The binder covers a mostly greasy patch of its target, the 3-hydroxyacyl-ACP dehydratase from Chitinophagaceae. At the centre is a loop phenylalanine, flanked by one face of a helix and a strand rich in small residues. More polar loops, including one near the C-terminal end, form the rim. Enzymes of this family remove water from acyl chains during fatty acid synthesis.

Target sequence: MLQENILELVPQRPPFLMIDGVLASDDKKTVTSFIIKEDNILVKDGKFSEAGLIENIAQTAAARAGVTALRKNKPVAIGYIAAVQNLEIIALPEVNNTIHTEITADNEILNVLLISGTATCNGKLLAKCNMKIFIDQNKKPQT

The binder is a nanobody of 113 residues, and both chains are numbered straight through from their first residue.

Starting binder sequence: QVQLVESGGGLVQPGRSLRLSCAASGYDLRFNILAWYRQAPGKQRELVASIDFSGSTYYADSVKGRFTISRDNGKNTVYLQMNSLKPEDTAVYYCNVPSVDYWGQGTQVTVSS

A model of the two together, with the target as the first chain:
């Protein structure tokens, strides 16, 4: 587990924060963990939603950018999901489970990050997709 | 650059309705969560409602059954239909994109007899 506090890595905050911490981040891959609590805003009928899994994958990409920014002593930028492609939802995980999400940085062109992401629970695939993440380098998080 | 502009606020009597709009410019919000917050005088901002790209919604307990959030991706706009308004709903209402942490300037809603 990396030592960085997740709140220092990503601009998202409760109730919309969908990752707990970064387990590993290198030049190609980033892995996060997240415990699904019953009061999570994206839980419906005891299960983490499709939107929750998509946010979790996107926030793993944000966390990767945050780790890179802090290691270079640069401010954390904000970003948004510009596109979701090739989305497959295999299963929705129940509350009290921990999900692990891995993203691979496929390419970065200007302010657009292209990633491939997978979310798993207990070794079983939950979701996978490709995403385009736009990074807004001129806007910083507000309180 | 992203800009969020709220409109539709005003002064109304209890029991009446208002519809708030938030138009976004600068980028397409289709794949992002959209939210409405409100802030009454002397209080912290509180989440009122949110809607994700699949159309699934969340409502705070205080507004459930009275308020409806919706989105029009073609107009890059999110709405808040507020029915059966109460004096307790008096606040400045802000739209927000949580992942971008962008906020509009807000629109005042005042519910008073």
């Amino acid at each position: 587990m990396l030592q960085e506090n997740i709140l220092e890595l990503v601009p998202q905050r409760p109730p919309f924060l969908m990752i707990d911490g970064v387990l590993a981040s290198d030049d190609k891959k980033t892995v996060t963990s997240f415990i699904i609590k019953e009061d999570n805003i994206l839980v419906k009928d005891g299960k983490f939603s499709e939107a929750g899994l998509i946010e979790n994958i996107a926030q793993t990409a944000a966390a990767r950018a945050g780790v890179t920014a802090l290691r270079k002593n640069k401010p954390v930028a904000i970003g948004y999901i510009a596109a979701v492609q090739n989305l497959e939802i295999i299963a929705l995980p129940e509350v009290n489970n921990t999900i692990h999400t891995e993203i691979t940085a496929d390419n970065e062109i200007l302010n657009v990050l292209l990633i491939s992401g997978t979310a798993t629970c207990n070794g079983k695939l939950l979701a996978k997709c490709n995403m385009k993440i736009f990074i807004d380098q001129n806007k910083k998080p507000q309180t | 650059q992203v800009q969020l502009v709220e409109s539709g606020g005003g002064l109304v009597q209890p029991g009446r309705s208002l519809r708030l709009s938030c138009a976004a410019s600068g980028y397409d919000l289709r794949f992002n969560i959209l939210a409405w917050y409100r802030q009454a005088p002397g209080k912290q901002r509180e989440l009122v409602a949110s809607i994700d790209f699949s159309g699934s919604t969340y409502y705070a307990d205080s507004v459930k059954g009275r308020f409806t959030i919706s989105r029009d991706n073609g107009k890059n706009t999110v709405y808040l239909q507020m029915n059966s308004l109460k004096p307790e709903d008096t606040a400045v209402y802000y739209c927000n994109v949580p992942s971008v942490d962008y906020w509009g300037q807000g629109t005042q809603v005042t519910v008073s007899s």

Every structure and outcome below is computed, and none has been tested by experiment.

In the starting model, the binder's Ile33, Ala35, Leu47, Ser50 and Pro98 all meet the target's Phe16. Phe31 lies along the target strand from Ile81 to Val84, while Phe53 and Asp52 reach the helix at Ala51. Tyr102 and Asp101 touch the rim near Lys139 and Gln142. Each mutant is compared with the parent sequence, meaning the best design so far.

## Phe53 to Ala, Pro98 to Leu

Phe53, in CDR2, rests against the target's Ala51 and Ile54. Pro98, in CDR3, sits on Phe16. One swap trims a large aromatic ring to a methyl group, and the other replaces a compact ring with a longer, flexible side chain.

The double mutant's engagement with the target likely fades, and by a wide margin, so the parent sequence stands. The model no longer places the binder with confidence, leaving no new contacts to read. Lost greasy surface at 53 and added bulk at 98 are both plausible causes, and this pair cannot separate them.

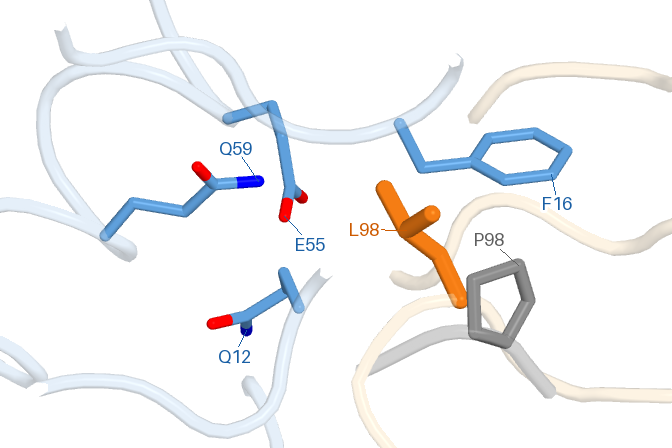
Close-up of Pro98 to Leu near the target's Gln12, Phe16, Glu55 and Gln59, with the old side chain in gray, the new one in orange and target residues in blue. These views use one predicted model apiece and draw its polar contacts as dashes; a bond that most other predictions lack is treated as absent in the text.

## Asn32 to Leu, Leu34 to Met

Both positions are in CDR1. The Asn32 side chain hydrogen-bonds to the backbone of the target's Ile81. Leu34 has no steady contact with the target.

The predicted consequence for complex formation is a loss, plain but not drastic, and neither swap is kept. Leu32 now only grazes Ile81, and Met34 still touches nothing steadily. Leucine's side chain cannot hydrogen-bond, which probably accounts for at least part of the drop.

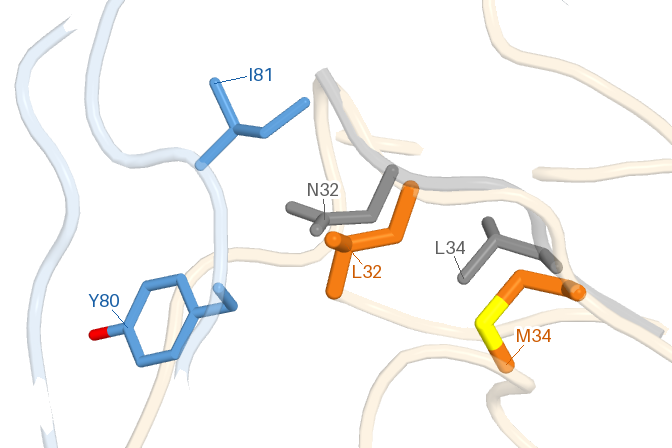
Close-up of Asn32 to Leu and Leu34 to Met beside the target's Tyr80 and Ile81.

## Phe31 to Arg, Phe53 to Leu, Ser99 to Phe

Phe31, in CDR1, covers the target's Ile81, Ala82, Ala83 and Val84. Phe53 lies on Ala51 and Ile54. Ser99, in CDR3, makes only light contact with a stretch that includes Gln12 and Tyr80.

The way I see it, this trio is a large predicted loss for binding, and the parent sequence is unchanged. The binder's placement becomes uncertain. Arginine brings a positive charge to a patch of small, greasy residues, a likely problem, though three swaps at once leave the blame shared.

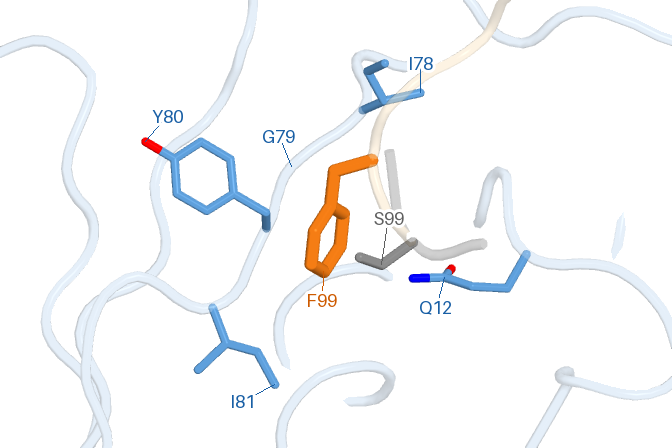
Close-up of Ser99 to Phe, laid onto the parent's pose, near the target's Gln12, Ile78, Gly79, Tyr80 and Ile81.

## Ile33 to His, Tyr58 to Met

Ile33, in CDR1, fits against the target's Phe16, Leu42 and Glu55. Tyr58, at the end of CDR2, covers Ile41.

This mutant's hold on the target likely weakens severely, and both swaps are dropped. No reliable placement survives. Histidine is more polar than isoleucine and so probably suits the greasy surroundings of Phe16 less well, but the change at Tyr58 may contribute too.

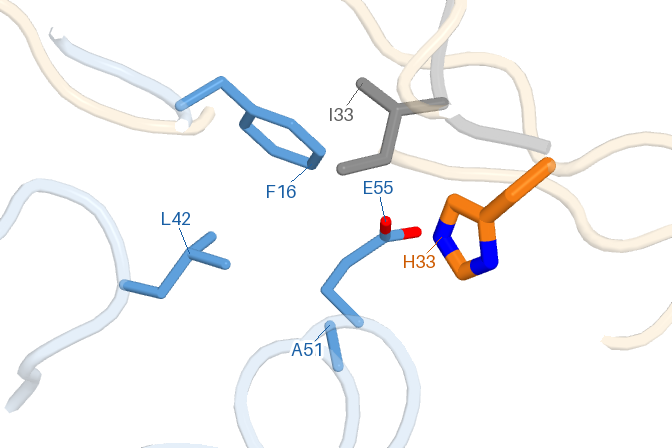
Close-up of Ile33 to His near the target's Phe16, Leu42, Ala51 and Glu55.

## Asn32 to Ile, Ile33 to Asn, Asp52 to Thr

The first two swaps exchange the characters of neighbouring residues: Asn32 bonds to the Ile81 backbone, and Ile33 packs against Phe16, Leu42 and Glu55. The third removes a negative charge from Asp52, in CDR2, which rests on the target's Ala51.

For complex formation, the expected consequence is a heavy loss, and the parent sequence carries on as before. Again the model cannot settle on a pose. A likely reason is that polar and greasy groups now sit in each other's places, though the Asp52 swap is not cleared.

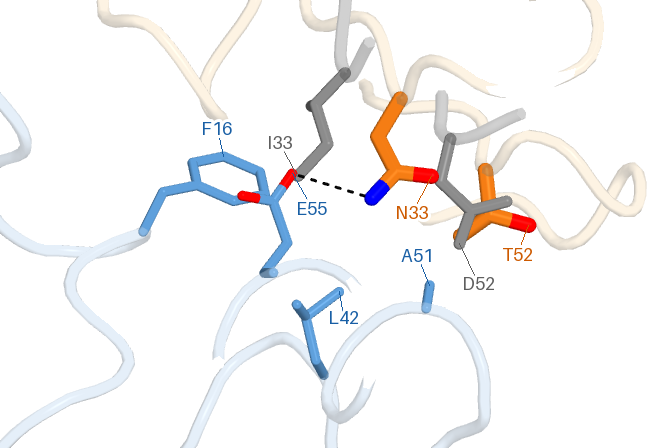
Close-up of Ile33 to Asn and Asp52 to Thr near the target's Phe16, Leu42, Ala51 and Glu55.

## Asn32 to Ser, Ser99 to Thr

Asn32 still holds the Ile81 backbone through its side chain. Ser99 still makes only light contact across the target's loop and strand.

The way I see it, this pair is a large predicted loss for binding, and neither swap goes forward. Ser32 makes no steady contact, and Phe31 loses its grip on Ala83. Thr99, by contrast, gains a backbone hydrogen bond to Gln12 and packs on Glu55. Serine is polar but shorter than asparagine, so it may simply fall short of Ile81.

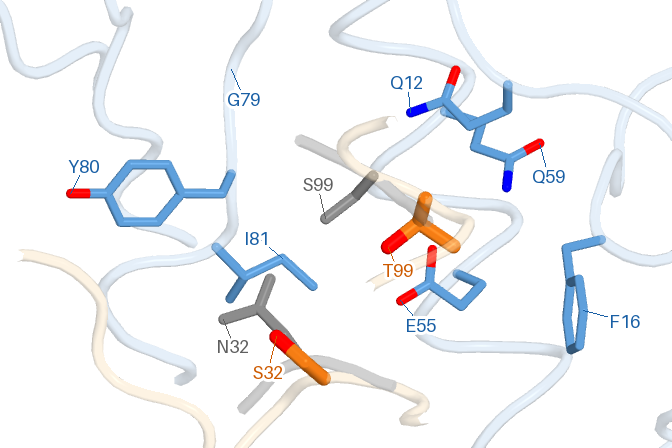
Close-up of Asn32 to Ser and Ser99 to Thr near the target's Gln12, Phe16, Glu55, Gln59, Gly79, Tyr80 and Ile81.

## Pro98 to Ala, Ser99 to Thr

Pro98 packs on the target's Phe16, and its neighbour Ser99 touches the surface lightly. The threonine swap returns here with a different partner.

This mutant's engagement with the target likely intensifies. Both swaps are carried forward, so the parent sequence now has Ala98 and Thr99. Ala98 keeps the contact with Phe16, and Thr99 packs on Gln12. Threonine's extra methyl group may help it fill space there, but the share owed to each swap is unknown.

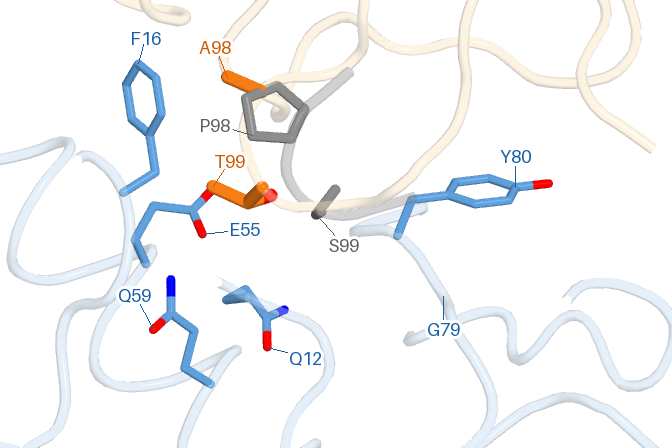
Close-up of Pro98 to Ala and Ser99 to Thr near the target's Gln12, Phe16, Glu55, Gln59, Gly79 and Tyr80.

## Ser50 to Glu, Asp52 to Glu

Both positions are in CDR2. Ser50 is a small residue against the target's Phe16, and Asp52 sits on Ala51. One swap adds a charge and length; the other keeps the charge and adds length only.

The modelled consequence for complex formation is a severe loss, and the parent sequence is retained. The pose is no longer dependable. A charged, longer side chain facing Phe16 is a reasonable suspect, though the pair was not split.

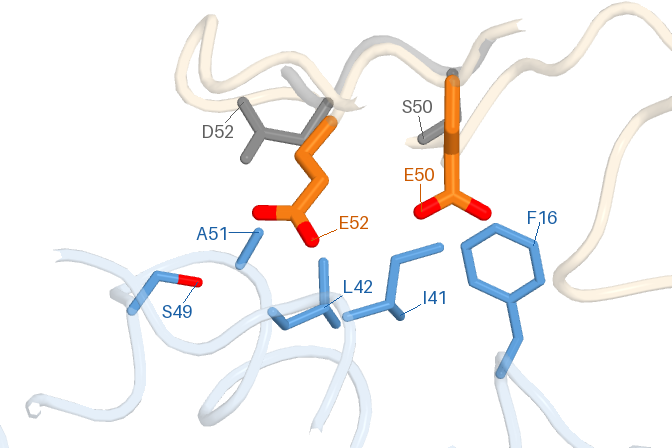
Close-up of Ser50 to Glu and Asp52 to Glu, laid onto the parent's pose, near the target's Phe16, Ile41, Leu42, Ser49 and Ala51.

## Ile33 to Tyr, Val100 to Asn

Ile33 is wedged among the target's Phe16, Leu42 and Glu55. Val100, in CDR3, only brushes Gly79.

The way I see it, this mutant is a large predicted loss for binding, and both swaps are set aside. The model offers no trustworthy placement. Tyrosine is aromatic but much bulkier than isoleucine, so crowding is a fair guess, with the polar asparagine at 100 a possible accomplice.

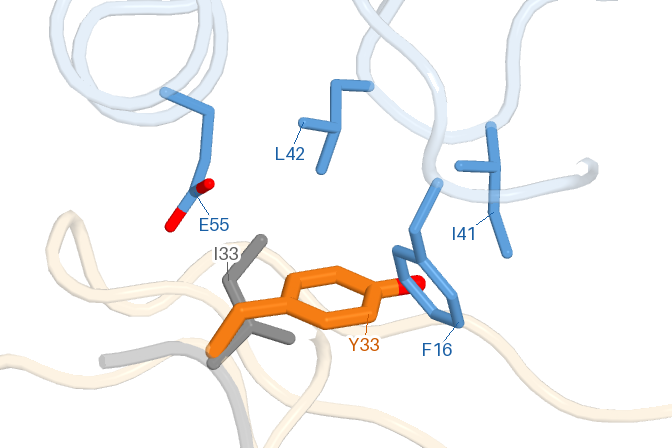
Close-up of Ile33 to Tyr, laid onto the parent's pose, near the target's Phe16, Ile41, Leu42 and Glu55.

## Phe31 to Ser, Ser54 to Leu

Phe31 packs on the target's Ile81, Ala83 and Val84. Ser54, in CDR2, has no steady contact.

Engagement with the target likely fades, clearly though not drastically, and the parent sequence stays put. Ser31 keeps only Ile81. Leu54 finds Glu50, and Asn32 picks up Tyr80, yet these additions do not make up the difference. The probable cause is the loss of a large aromatic surface at 31.

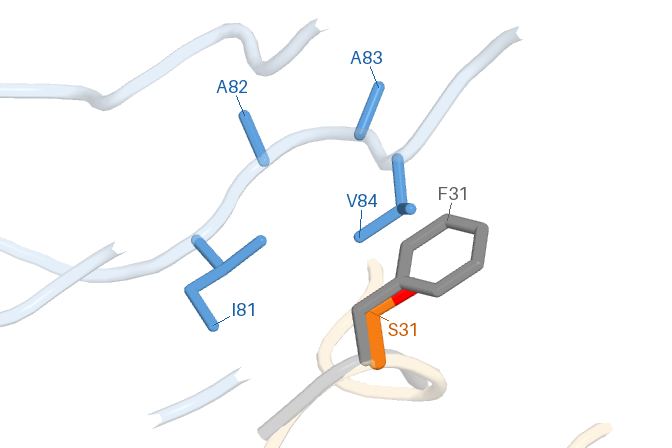
Close-up of Phe31 to Ser against the target's Ile81, Ala82, Ala83 and Val84.

## Phe31 to Leu, Asn32 to Phe

This mutant moves the aromatic ring one place along CDR1. Phe31 covers Ile81, Ala83 and Val84; Asn32 both packs on Ile81 and bonds to its backbone.

The predicted consequence for complex formation is a large loss, and neither swap is kept. Leu31 still lies on Ile81, Ala82 and Ala83, while Phe32 turns to Tyr80. The binder's Val2 and Leu29 lose Tyr80, and its Tyr27 loses Phe134. The bulkier Phe32 may disturb these neighbours, and it cannot replace asparagine's side-chain bond.

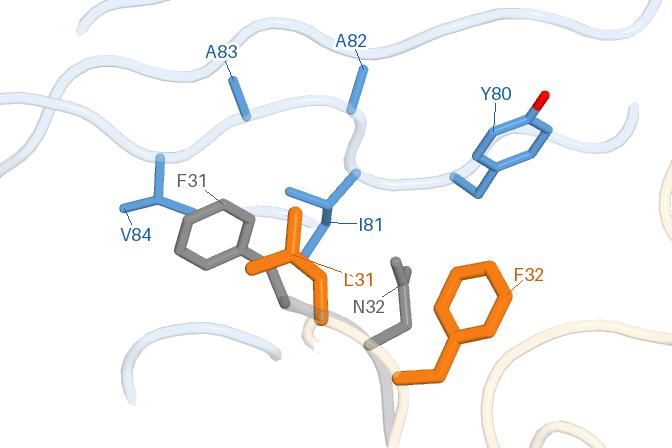
Close-up of Phe31 to Leu and Asn32 to Phe against the target's Tyr80, Ile81, Ala82, Ala83 and Val84.

## Ser54 to Leu, Ser56 to Gly

Neither CDR2 serine has a steady contact with the target. The leucine swap reappears, this time with Phe31 intact.

The way I see it, this pair is a predicted gain for binding. Both swaps join the parent sequence. Leu54 packs on the target's Glu50, Gly56 lightly touches Lys44, and Phe31 adds Ala82. Leucine probably helps by offering more surface than serine, but glycine's part is not isolated.

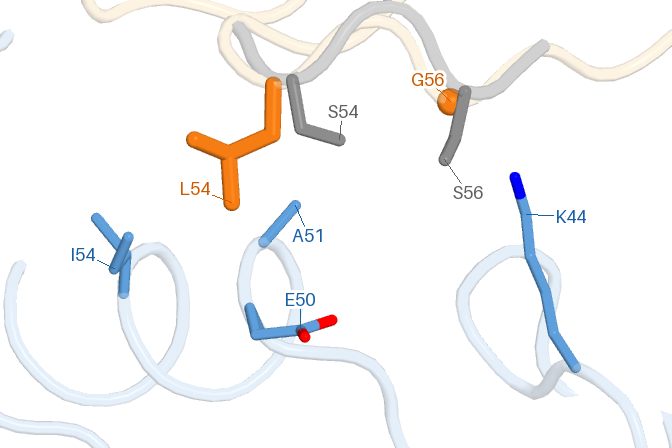
Close-up of Ser54 to Leu and Ser56 to Gly near the target's Lys44, Glu50, Ala51 and Ile54.

## Phe53 to Leu, Val100 to Ile, Asp101 to Asn

Phe53 packs on the helix at Ile54. In CDR3, Val100 grazes Gly79 and Tyr80, and Asp101 grazes Gln142.

The triple mutant's engagement with the target likely strengthens, and all three swaps are carried forward. Leu53 packs on Ala51, Ile100 on Ile78, and Asn101 makes light contact with Pro11, Arg13 and Gln142. Val2 gains Lys139, while Ala35 and Tyr37 gain Phe16. Against that, Asn32 loses its bond to Ile81, and Ile33 loses Leu42. Isoleucine's extra reach is one likely benefit among several changes.

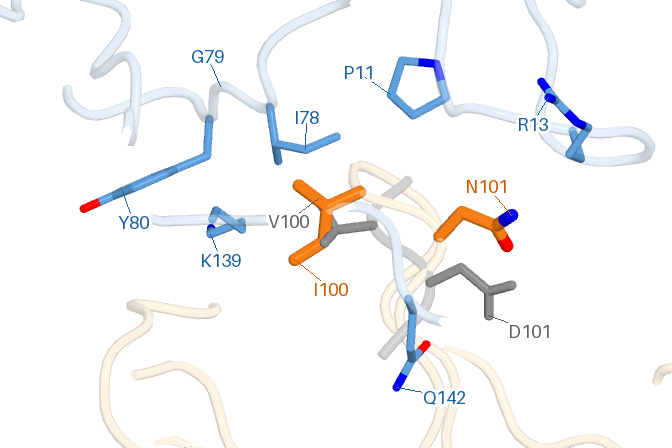
Close-up of Val100 to Ile and Asp101 to Asn near the target's Pro11, Arg13, Ile78, Gly79, Tyr80, Lys139 and Gln142.

## Tyr27 to Lys, Thr57 to Val

Tyr27, in CDR1, packs on the target's Tyr80. Thr57, in CDR2, hydrogen-bonds to Lys44 through its own backbone.

The expected consequence for complex formation is no real difference, and the parent sequence keeps Tyr27 and Thr57. Lys27 packs on Tyr80 and Phe134, while Val57 only skims Lys44. Asn32 regains its bond to Ile81, but Val2, Tyr37 and Tyr102 each give up a contact. Gains and losses probably offset one another.

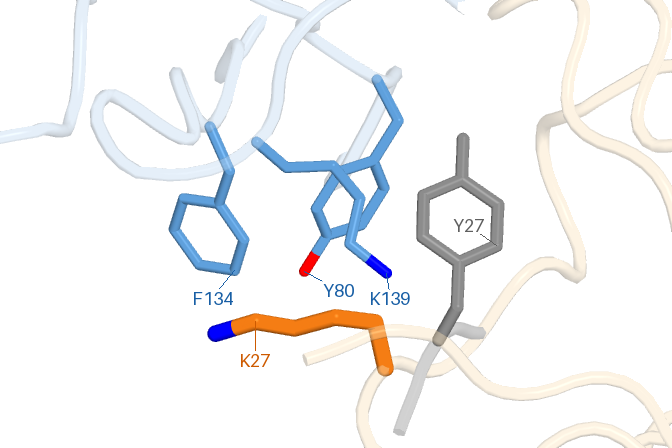
Close-up of Tyr27 to Lys near the target's Tyr80, Phe134 and Lys139.

## Asn96 to Ile, Ala98 to Leu

Asn96, at the start of CDR3, barely reaches the target's Phe16. Ala98 packs on it directly.

The way I see it, this pair is a large predicted loss for binding, and the parent sequence is untouched. No confident placement remains. Both swaps put bulkier greasy side chains near Phe16, so crowding is the likely trouble, from either or both.

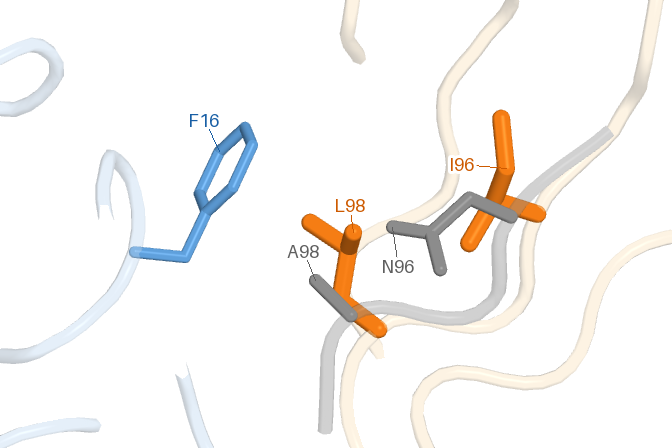
Close-up of Asn96 to Ile and Ala98 to Leu near the target's Phe16.

## Asp52 to Thr, Ala98 to Pro

Asp52 rests on the target's Ala51, and Ala98 on Phe16. The second swap restores the starting residue at 98.

Engagement with the target likely drops sharply, and neither swap is adopted. Yet Thr52 still packs on Ala51, Pro98 still packs on Phe16, and Ile33 even gains Leu42. The contacts do not explain this result.

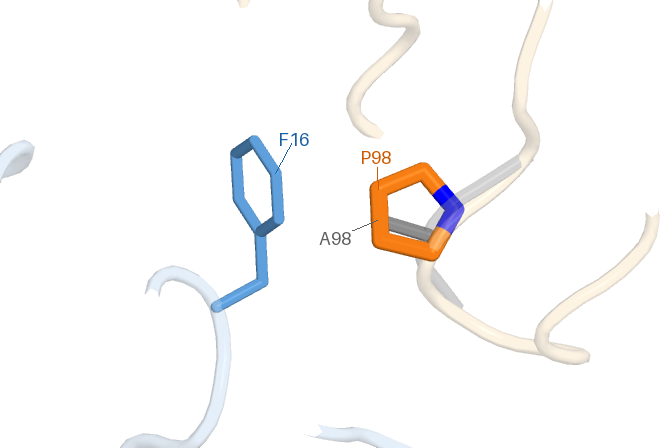
Close-up of Ala98 to Pro near the target's Phe16.

## The best design and what this target wants

The best design is the parent sequence that emerges from the Phe53, Val100 and Asp101 mutant. It differs from the start by Phe53 to Leu, Ser54 to Leu, Ser56 to Gly, Pro98 to Ala, Ser99 to Thr, Val100 to Ile and Asp101 to Asn, and its predicted improvement over the start is large.

Final binder sequence: QVQLVESGGGLVQPGRSLRLSCAASGYDLRFNILAWYRQAPGKQRELVASIDLLGGTYYADSVKGRFTISRDNGKNTVYLQMNSLKPEDTAVYYCNVATINYWGQGTQVTVSS

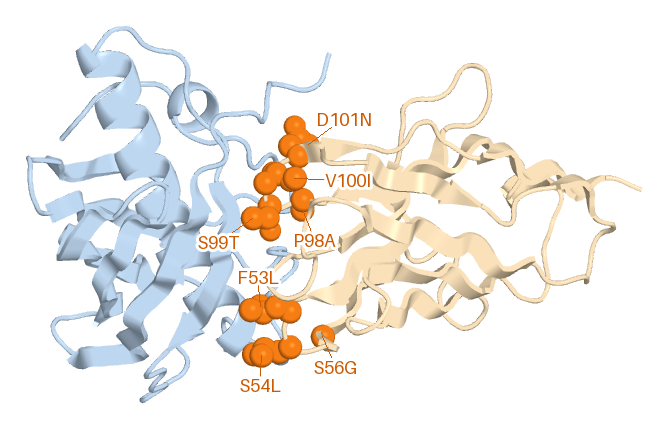
The whole final complex, with the target in pale blue, the binder in pale orange and the side chains that differ from the start as orange spheres.

The predictions favor a compact, greasy centre around the target's Phe16. Position 33 wants isoleucine: histidine, asparagine and tyrosine all appear only in heavily losing mutants. Position 98 favors small alanine, and leucine fails in both its pairings. Position 50 is best left small and uncharged.

Along the strand from Ile81 to Val84, position 31 favors phenylalanine; arginine, serine and leucine all come with losses. Asparagine looks safest at 32, since four replacements lose, each in company. Its bond to Ile81 is not essential, however, because the best design's model lacks it.

On the helix, leucines at 53 and 54 suit Ala51 and Glu50, and Asp52 is best kept, although its swaps were never tested alone. At the rim, threonine at 99 and isoleucine at 100 look favorable in the right company, while 27 and 57 seem tolerant when changed together. Above all, the predictions advise against placing charge or excess bulk against Phe16.